A surface that mixes small nonpolar side chains with amides, charges and exposed backbone poses a double problem for a binder. Its hydrophobic parts must be covered, while each polar group taken out of water needs a new partner. The site studied here, formed from helices, loops and short stretches of strand on a bacterial Rrf2 family transcriptional regulator, was such a surface.

The target sequence was: MIFSKPTSYAIRALVFLAQHYQQGSVFVSEIAKAEQLPAPFLSKLIRELSAAGVVTSLRGPGGGISLSHPPNQVSLYDVFMLYDGLTLSNECLLGHAICSDETACCVHRLWKPTKTEIERFLKGTSIADLLEMRQEQRDILLPRH

The starting binder was an antibody Fv with these variable domains: VH: EVQLVQSGAEVKKPGESLKISCKGSGYTFTDSTIHWVRQAPGQRLEWMGSINPYPGHTAYNQKFKDRFVFSLDTSVSTAYLQISSLKAEDTAVYYCARHQRNYLDYWGQGTTVTVSS VL: DIQMTQSPSSVSASVGDRVTITCSASQGIKGFLNWYQQKPGKAPKLLIYHANTLQSGVPSRFSGSGSGTDFTLTISSLQPEDFATYYCQYFLFNLVTFGGGTKLEIK

The two are predicted to dock like this:
């Protein structure tokens, strides 16, 4: 898997928050129920996203979780680097400690073009793009006329 | 074609207030958070905070929580920085800048504020 | 509470020289590092984001590298218009810190 569980769950939670972006904040329990995610694990992810400034938590009556920035400003790269960044960027496919142009192993030159394309996809895709694709998929499955 | 145009230079006395404007054009204003950055004469760039155009979420550097207020008017695609009870140490250039995916891609031209007796 | 330390604080170089500016974070920031150029009396201009991605319209003589805590901006062949102050920046949403700047003077 390219995405770990934390990355995948965080992305799903963020898409849900993007869907409610202009409707106010939601509780972690609401996200967990809607996305069928383990609530305790999701709470941990939300704390990490809040610490990174991706989401805002408000206490008290009328509180909850909301996106701190417009959904188009949160890329898959941002979320991936929070939870999985070391796995893709610095690890050698053959298990050497560090894989770079200066310390390249035999597979490095073959892998680098693919790694570059994966990074381009992650940097070019936002939470807003995923929400738009979810809506387009629903329109395809439930066509009008 | 993306532009952030700030209001003109200000010369003020201690204790007065001012409000700097930052008008965005060439993009959908509500798609990007606006950041405010200060630079005192001869000093480094200093992040002051940000405001998300919808629903108006703000984040402030702790140093700037008391006398500095960010606001917006989305109907005219404009962000504002209000500074009250001006001090001589507030003499600086104030920039607005557009948040993109964790970088600031477009900056206003800066508003020079001079606070002197 | 991440601090960004730039080195050197100033450098003098000749046109055509290769110039390297470094930036160190007080703790790991992964790839959330940007580079800006600021000419006297002007707003900063984005050069590089996400440590190594060149902004559109920026000359290819500029490059960035590094991850984790140690980052480098390189100008491969210095031009007269590159006289400026260069700032690194940690930027993760509302976690934003600038380095102290490196003043590049051309002999």
């Amino acid at each position: 898997m390219i995405f770990s569980k934390p990355t995948s769950y965080a992305i799903r939670a963020l898409v849900f928050l993007a869907q409610h972006y202009q409707q106010g904040s939601v509780f972690v329990s609401e996200i967990a129920k809607a996305e069928q995610l383990p609530a305790p694990f999701l709470s941990k992810l939300i704390r990490e996203l809040s610490a990174a400034g991706v989401v805002t938590s408000l206490r008290g009556p009328g509180g909850g979780i909301s996106l701190s920035h417009p959904p188009n400003q949160v890329s898959l790269y941002d979320v991936f680097m929070l939870y999985d960044g070391l796995t893709l960027s610095n690890e050698c496919l053959l298990g050497h400690a560090i894989c770079s142009d200066e310390t390249a192993c035999c597979v490095h030159r073959l892998w680098k073009p693919t790694k570059t394309e994966i990074e381009r996809f992650l940097k070019g895709t936002s939470i807003a793009d995923l929400l738009e694709m979810r809506q387009e998929q629903r329109d395809i499955l439930l066509p009008r006329h | 074609e993306v532009q952030l145009v700030q209001s003109g230079a200000e010369v003020k006395k201690p204790g007065e207030s001012l409000k700097i404007s930052c008008k965005g054009s060439g993009y959908t204003f509500t798609d990007s958070t606006i950041h405010w950055v200060r630079q005192a004469p001869g000093q480094r760039l200093e992040w002051m905070g940000s405001i998300n155009p919808y629903p108006g979420h703000t984040a402030y550097n702790q140093k700037f929580k008391d006398r500095f207020v960010f606001s917006l008017d989305t109907s005219v695609s404009t962000a504002y920085l209000q500074i009250s009870s001006l001090k001589a140490e507030d003499t600086a250039v104030y920039y607005c800048a557009r948040h993109q995916r964790n970088y600031l891609d477009y900056w206003g031209q800066g508003t020079t504020v001079t606070v002197s007796s | 509470d991440i601090q960004m330390t730039q080195s050197p604080s100033s450098v003098s170089a000749s046109v055509g020289d290769r110039v390297t500016i470094t930036c160190s974070a007080s703790q790991g920031i992964k790839g959330f590092l940007n580079w800006y150029q600021q000419k006297p009396g002007k707003a900063p201009k984005l050069l590089i984001y996400h440590a190594n991605t060149l902004q559109s319209g920026v000359p290819s003589r500029f490059s960035g590298s590094g991850s984790g805590t140690d980052f480098t901006l390189t100008i491969s062949s210095l031009q007269p218009e590159d006289f400026a102050t260069y700032y690194c920046q940690y930027f993760l949403f509302n976690l934003v810190t600038f380095g102290g700047g490196t003043k590049l003077e051309i002999k």

All structures and binding effects described here, however plausible, were computed predictions and not measurements. Binder residues are marked HC (heavy chain) or LC (light chain) and numbered sequentially along each chain, without an antibody numbering scheme. Each variant was made from, and compared with, the baseline, meaning the best design up to that point.

The first variant was LC Thr53Asn, in CDR-L2, where the threonine hydrogen-bonded to target Lys123. It ranked worse than the starting design. The model could not place the complex with confidence, so the new contacts were unknown. Asparagine can also accept a hydrogen bond from lysine, but its longer, planar side chain may have fitted this position less well.

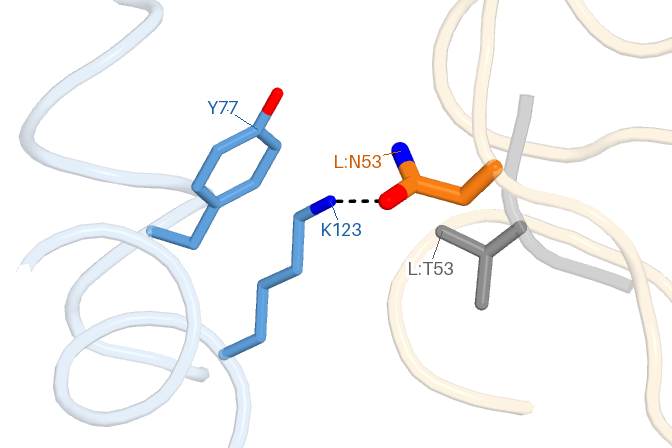
LC Thr53Asn with target Tyr77 and Lys123; in the close-ups the old side chain is gray, the new one orange and the target's residues blue. Here and below, any dashes link polar atoms that lie close in one sampled model; the discussion ignores those that don't recur across predictions.

LC Phe93Val+Leu95Ile altered CDR-L3. The phenylalanine lay against target Ala52, Gly53, Val54, His69, Val74 and Asp78, while the leucine touched Ala52. The pair was predicted to diminish binding, and no reliable structure emerged. Valine would probably cover much less of that broad patch than an aromatic ring, although the two substitutions could not be judged separately.

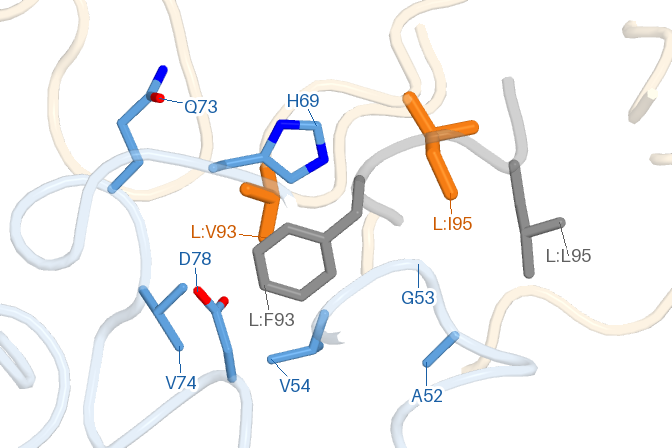
LC Phe93Val+Leu95Ile with target Ala52, Gly53, Val54, His69, Val74 and Asp78.

HC Ser32Ile replaced a CDR-H1 serine that only grazed target Pro70 and Gln73. The ranking was essentially unchanged, and the substitution was not kept. Isoleucine made the same glancing contacts, so its extra hydrophobic surface apparently found little to cover. The backbone hydrogen bonds from HC Thr33 and HC His99 to Gln73 disappeared without evident cost, as did the packing of HC His99 on target His69.

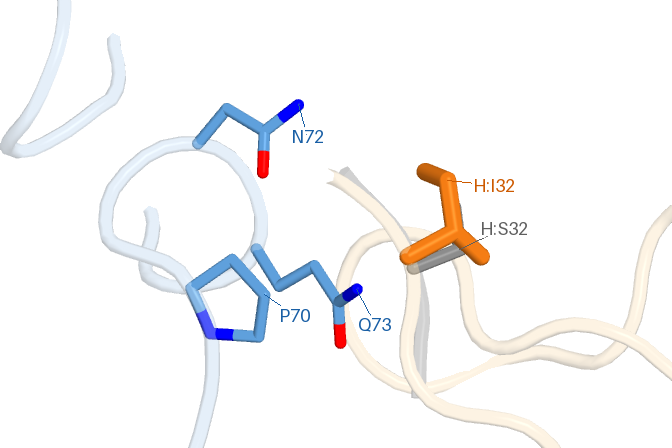
HC Ser32Ile with target Pro70, Asn72 and Gln73.

HC His99Trp+LC Phe93Tyr enlarged two aromatic residues. The histidine, in CDR-H3, rested on target His69 and Gln73 and bonded to Gln73 through its backbone, while the phenylalanine covered the patch around target Val54. This variant came out level in the prediction, and the baseline stayed. Tryptophan kept only the packing on Gln73. Tyrosine covered most of the old patch, losing Ala52 but adding a hydrogen bond to Asp78. Gln73 also exchanged its bonds to HC Thr33 for bonds to HC Asp31, Gln100 and Arg101, so gains and losses may have balanced.

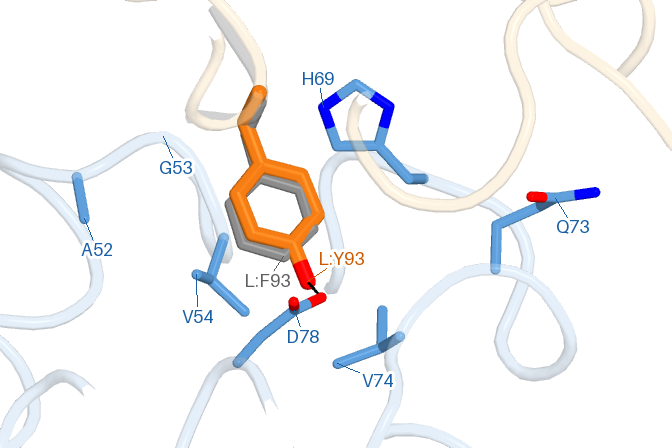
LC Phe93Tyr with target Ala52, Gly53, Val54, His69, Val74 and Asp78.

In HC Arg101Asp+LC Phe93Leu, the same phenylalanine was replaced along with a CDR-H3 arginine that lay against target Gln73 and hydrogen-bonded to the backbone of Asn72, Lys123 and Gly124. By the model, the variant was far less likely to bind, and its position on the target was uncertain. Aspartate is short and cannot donate hydrogen bonds to backbone carbonyls as arginine does, while leucine lacks a flat aromatic face. Either loss, or both, could have been responsible.

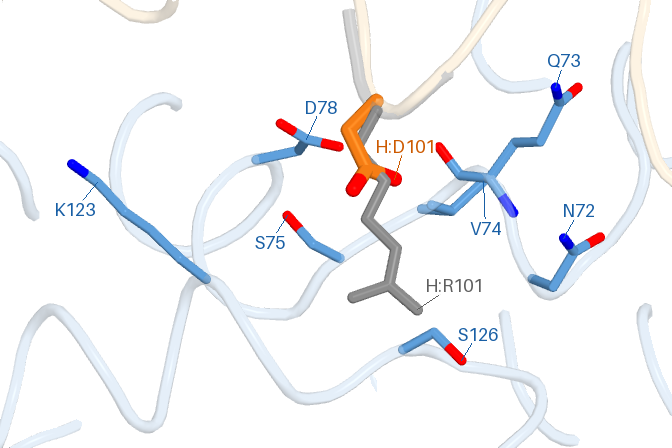
HC Arg101Asp, laid onto the baseline pose, with target Asn72, Gln73, Asp78 and Lys123.

HC Ser32Leu+Asn52Asp combined the lightly engaged serine with a CDR-H2 asparagine. The latter hydrogen-bonded to target Tyr21 and the backbone of Ser68, and sat against Ser68, His69 and Pro70. The variant fell far behind in the prediction and gave no dependable structure. Since isoleucine had been tolerated at HC position 32, aspartate was the likelier cause, though this was not isolated. It would remove a hydrogen-bond donor and put a charge in a closely packed spot.

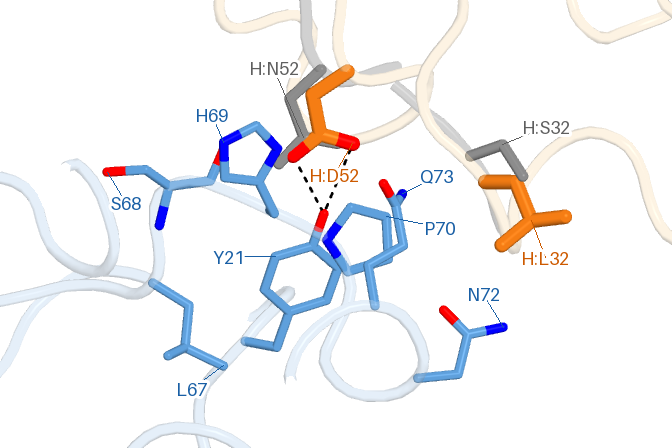
HC Ser32Leu+Asn52Asp with target Tyr21, Ser68, His69, Pro70 and Gln73.

HC Thr33His+LC Lys30Phe changed the first CDR of each chain. The threonine touched target His69 and hydrogen-bonded to both it and Gln73. The lysine lay along target Met81 and Leu82 and bonded to their backbone. Together the substitutions ranked far worse, with no trustworthy arrangement of the complex. Phenylalanine could not supply the lysine's hydrogen bonds, and histidine may have crowded the threonine's space, but their shares of the loss were unknown.

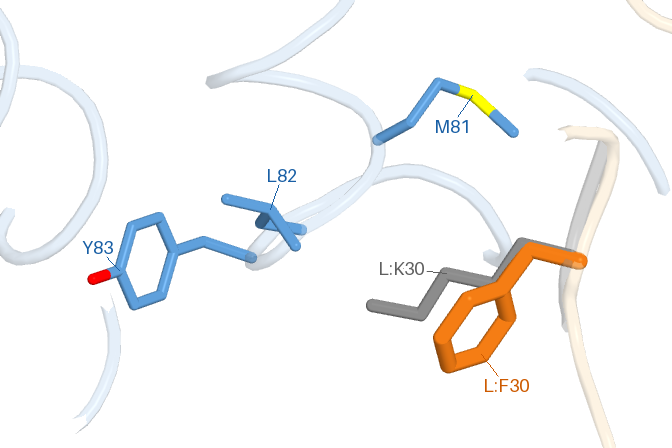
LC Lys30Phe, laid onto the baseline pose, with target Met81, Leu82 and Tyr83.

LC Leu95Phe acted on the CDR-L3 leucine that touched only target Ala52. Predicted binding hardly moved, and leucine was retained. The ring rested on the same alanine and found no further partner, suggesting that a larger hydrophobic group had little to gain there.

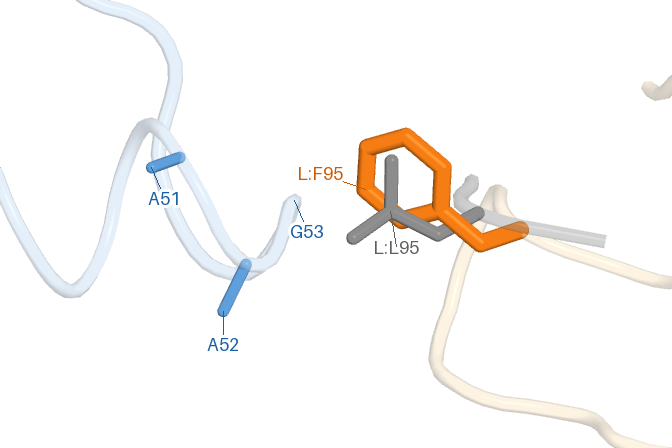
LC Leu95Phe with target Ala51, Ala52 and Gly53.

HC Thr33Gly removed the side chain that engaged target His69 and Gln73. The variant was less likely to bind, by the model, and its contacts could not be assigned with confidence. Glycine offers neither a hydroxyl nor a methyl group and makes the backbone more flexible. This single substitution therefore suggested that the compact, polar threonine contributed to the fit.

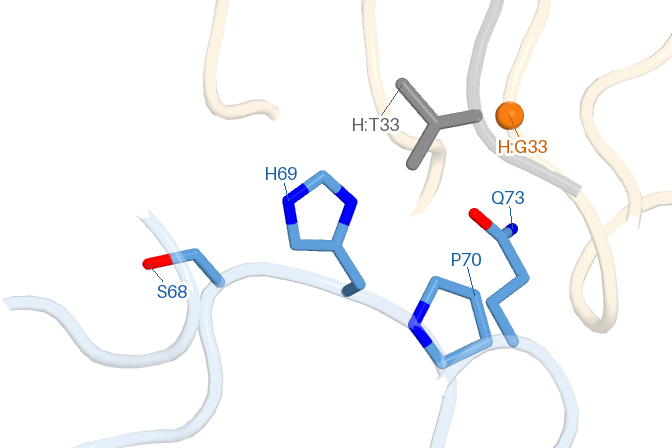
HC Thr33Gly with target Ser68, His69, Pro70 and Gln73.

LC Leu95Lys put a flexible, charged side chain in place of the leucine on target Ala52. It was predicted to boost binding and became the baseline. The lysine itself only brushed target Ala51. Elsewhere, Gln73 gave up its hydrogen bonds to HC Thr33 and His99 and gained bonds to HC Gln100 and the backbone of HC Asp31 and Arg101. A similar exchange had earlier accompanied an unchanged ranking, so the contacts did not clearly explain the gain. Lysine may simply have suited a partly exposed position better than leucine or phenylalanine.

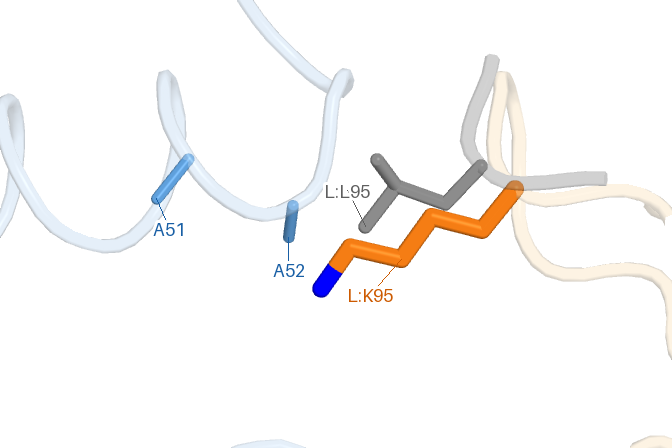
LC Leu95Lys with target Ala51 and Ala52.

HC Tyr54Gly+Pro55Asn remodelled CDR-H2. The tyrosine had rested on target Tyr21 and Gln22 and made hydrogen bonds involving backbone with both, whereas the proline had no lasting contact. The variant came out ahead in the prediction and was carried forward together with LC Lys95. The glycine backbone bonded to Gln22, while the asparagine took over the packing on Tyr21 and bonded to the backbone of target Leu67. LC Asn94 also showed the hydrogen bond to target His69 seen at the start. Removing a bulky ring and a rigid proline probably let the loop settle differently, though the credit belonged to the pair.

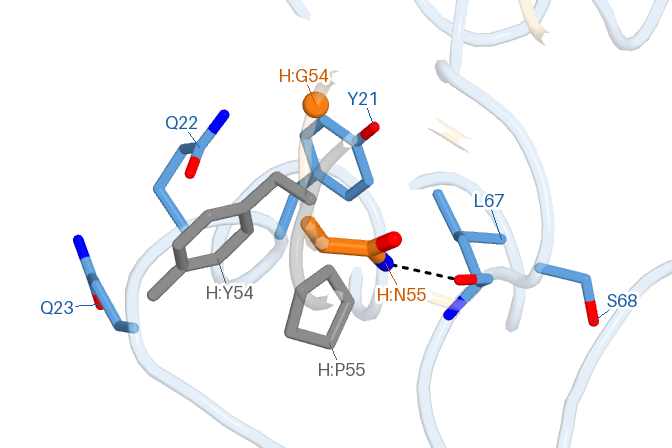
HC Tyr54Gly+Pro55Asn with target Tyr21, Gln22, Leu67 and Ser68.

LC Thr53Ser trimmed a methyl group from the threonine that bonded to target Lys123. It ranked about the same as the baseline and was set aside. Serine made only faint contact with Lys123, so that hydrogen bond seemed dispensable. The earlier setback with asparagine was thus more plausibly a matter of size or shape than of a missing bond.

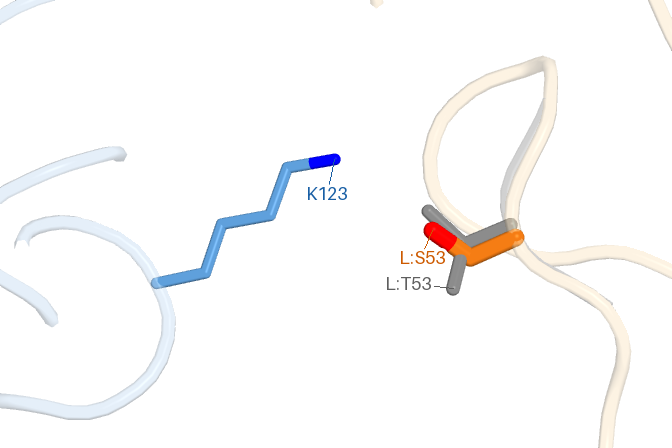
LC Thr53Ser with target Lys123.

HC Gly54Tyr+Arg101Leu restored the CDR-H2 tyrosine and replaced the CDR-H3 arginine. In the baseline, the glycine backbone bonded to target Gln22, while the arginine lay on Gln73 and hydrogen-bonded to it and to the backbone of Asn72 and Lys123. The combination was predicted to diminish binding sharply. Tyrosine again rested on Tyr21 and Gln22, bonding to the latter, but HC Asn55 lost its packing on Tyr21 and HC Asn52 its packing on His69. Leucine touched Gln73 and Ser75 without any hydrogen bond, and HC Ser32 lost a bond to Gln73. Both loops had been disturbed, and each may have contributed.

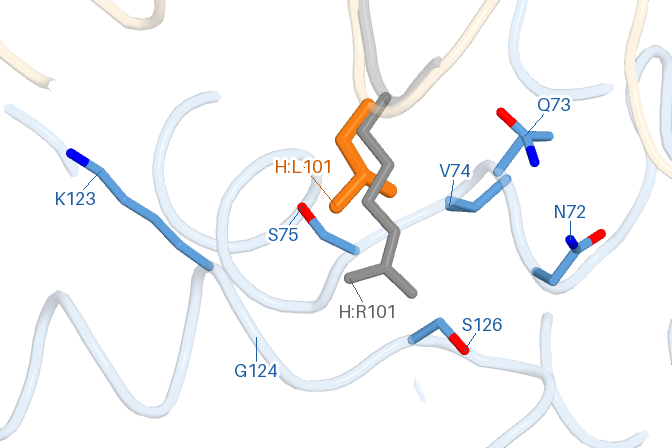
HC Arg101Leu with target Asn72, Gln73, Ser75 and Lys123.

LC Ala51Val concerned a CDR-L2 residue with no persistent target contact. The prediction showed no real difference, and alanine stayed. Valine did not reach the target either, which probably explained the indifference.

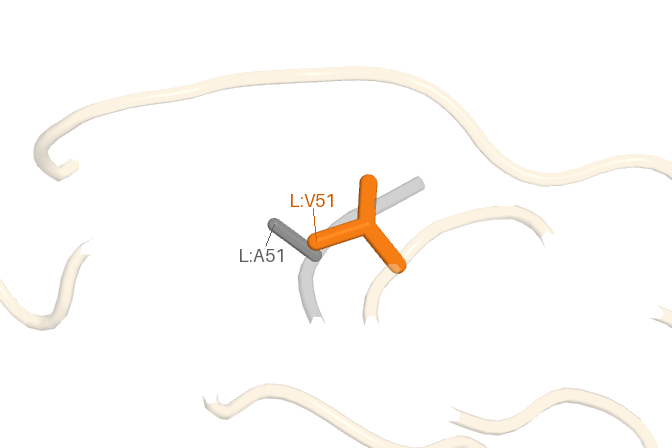
LC Ala51Val, with no target residue close enough to be drawn.

HC Gly54His introduced a ring at the glycine whose backbone bonded to target Gln22. This variant ranked far worse. Histidine lay against Tyr21, while HC Asn55 lost its contacts with Tyr21 and Leu67, and HC Asn52 no longer packed on His69. New interactions did not compensate, among them a salt bridge from HC Arg101 to target Asp129 and a hydrogen bond from LC Asn52 to target Lys123. As with tyrosine, a ring at this position appeared to displace the neighboring HC Asn55 from Tyr21.

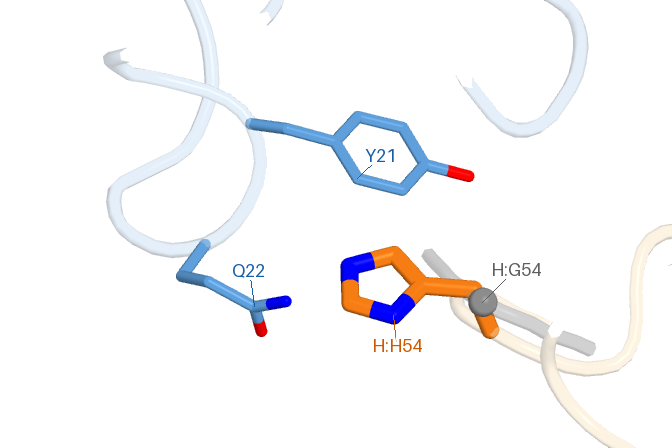
HC Gly54His with target Tyr21 and Gln22.

HC His57Gln+Arg101Leu replaced a CDR-H2 histidine that rested on target Thr56, along with the arginine that engaged Asn72, Gln73 and Lys123. It came out behind in the prediction. Glutamine formed a hydrogen bond to Thr56, while leucine again made only packing contacts with Gln73 and Ser75. The loss of the arginine's hydrogen bonds was the likelier cause, although that substitution was never tested alone.

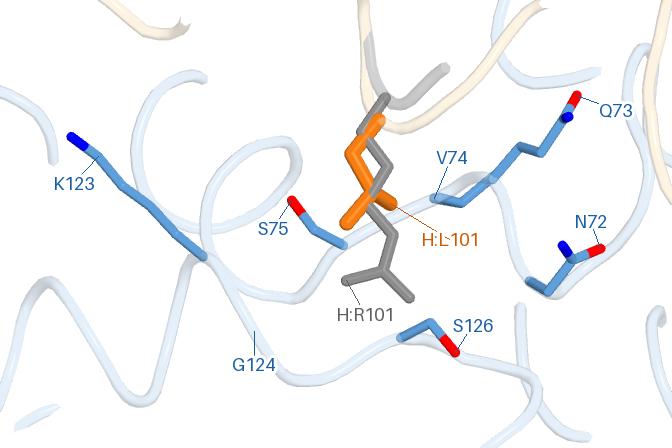
HC Arg101Leu with target Asn72, Gln73, Ser75, Lys123 and Gly124.

The best design overall carried HC Tyr54Gly+Pro55Asn and LC Leu95Lys. It ranked far better than the starting design, although its predicted interface was only moderately certain. In that structure, LC Lys95 hydrogen-bonded to the backbone of target Ala51.

Its sequences were: VH: EVQLVQSGAEVKKPGESLKISCKGSGYTFTDSTIHWVRQAPGQRLEWMGSINPGNGHTAYNQKFKDRFVFSLDTSVSTAYLQISSLKAEDTAVYYCARHQRNYLDYWGQGTTVTVSS VL: DIQMTQSPSSVSASVGDRVTITCSASQGIKGFLNWYQQKPGKAPKLLIYHANTLQSGVPSRFSGSGSGTDFTLTISSLQPEDFATYYCQYFLFNKVTFGGGTKLEIK

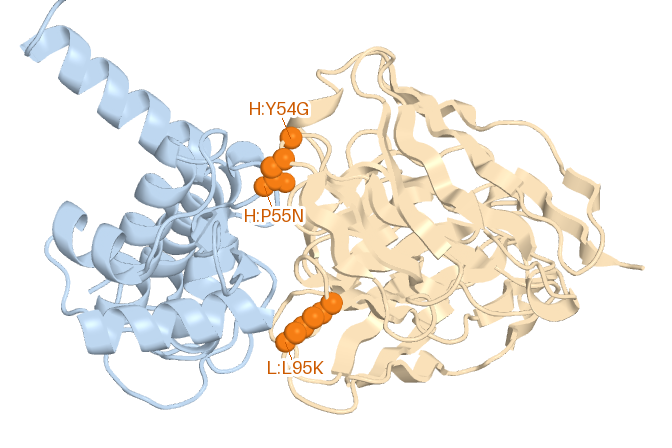
The whole final complex, with the target pale blue, the binder pale orange and the side chains that differ from the start as orange spheres.

Taken together, the predictions favored a binder that covered the patch around target Val54 and Val74 with an aromatic ring at LC position 93 and met the surrounding backbone with hydrogen-bond donors. The long, basic HC Arg101 reached the backbone of target Asn72 and Lys123, LC Lys30 that of Met81 and Leu82, and LC Lys95 that of Ala51. Compact, neutral polar residues, HC Thr33 and HC Asn52, suited the region around target His69. Beside target Tyr21, the preferred arrangement was glycine at HC position 54 followed by asparagine, and near target Lys123 a small hydroxyl side chain sufficed at LC position 53.

The predictions argued against a ring next to HC Asn55, glycine at HC position 33 and asparagine at LC position 53. On the weaker evidence of paired substitutions, they also disfavored aliphatic residues at LC position 93, aspartate at HC position 52, and the loss of HC Arg101 or LC Lys30. Added hydrophobic bulk at the margins of the site brought no predicted benefit.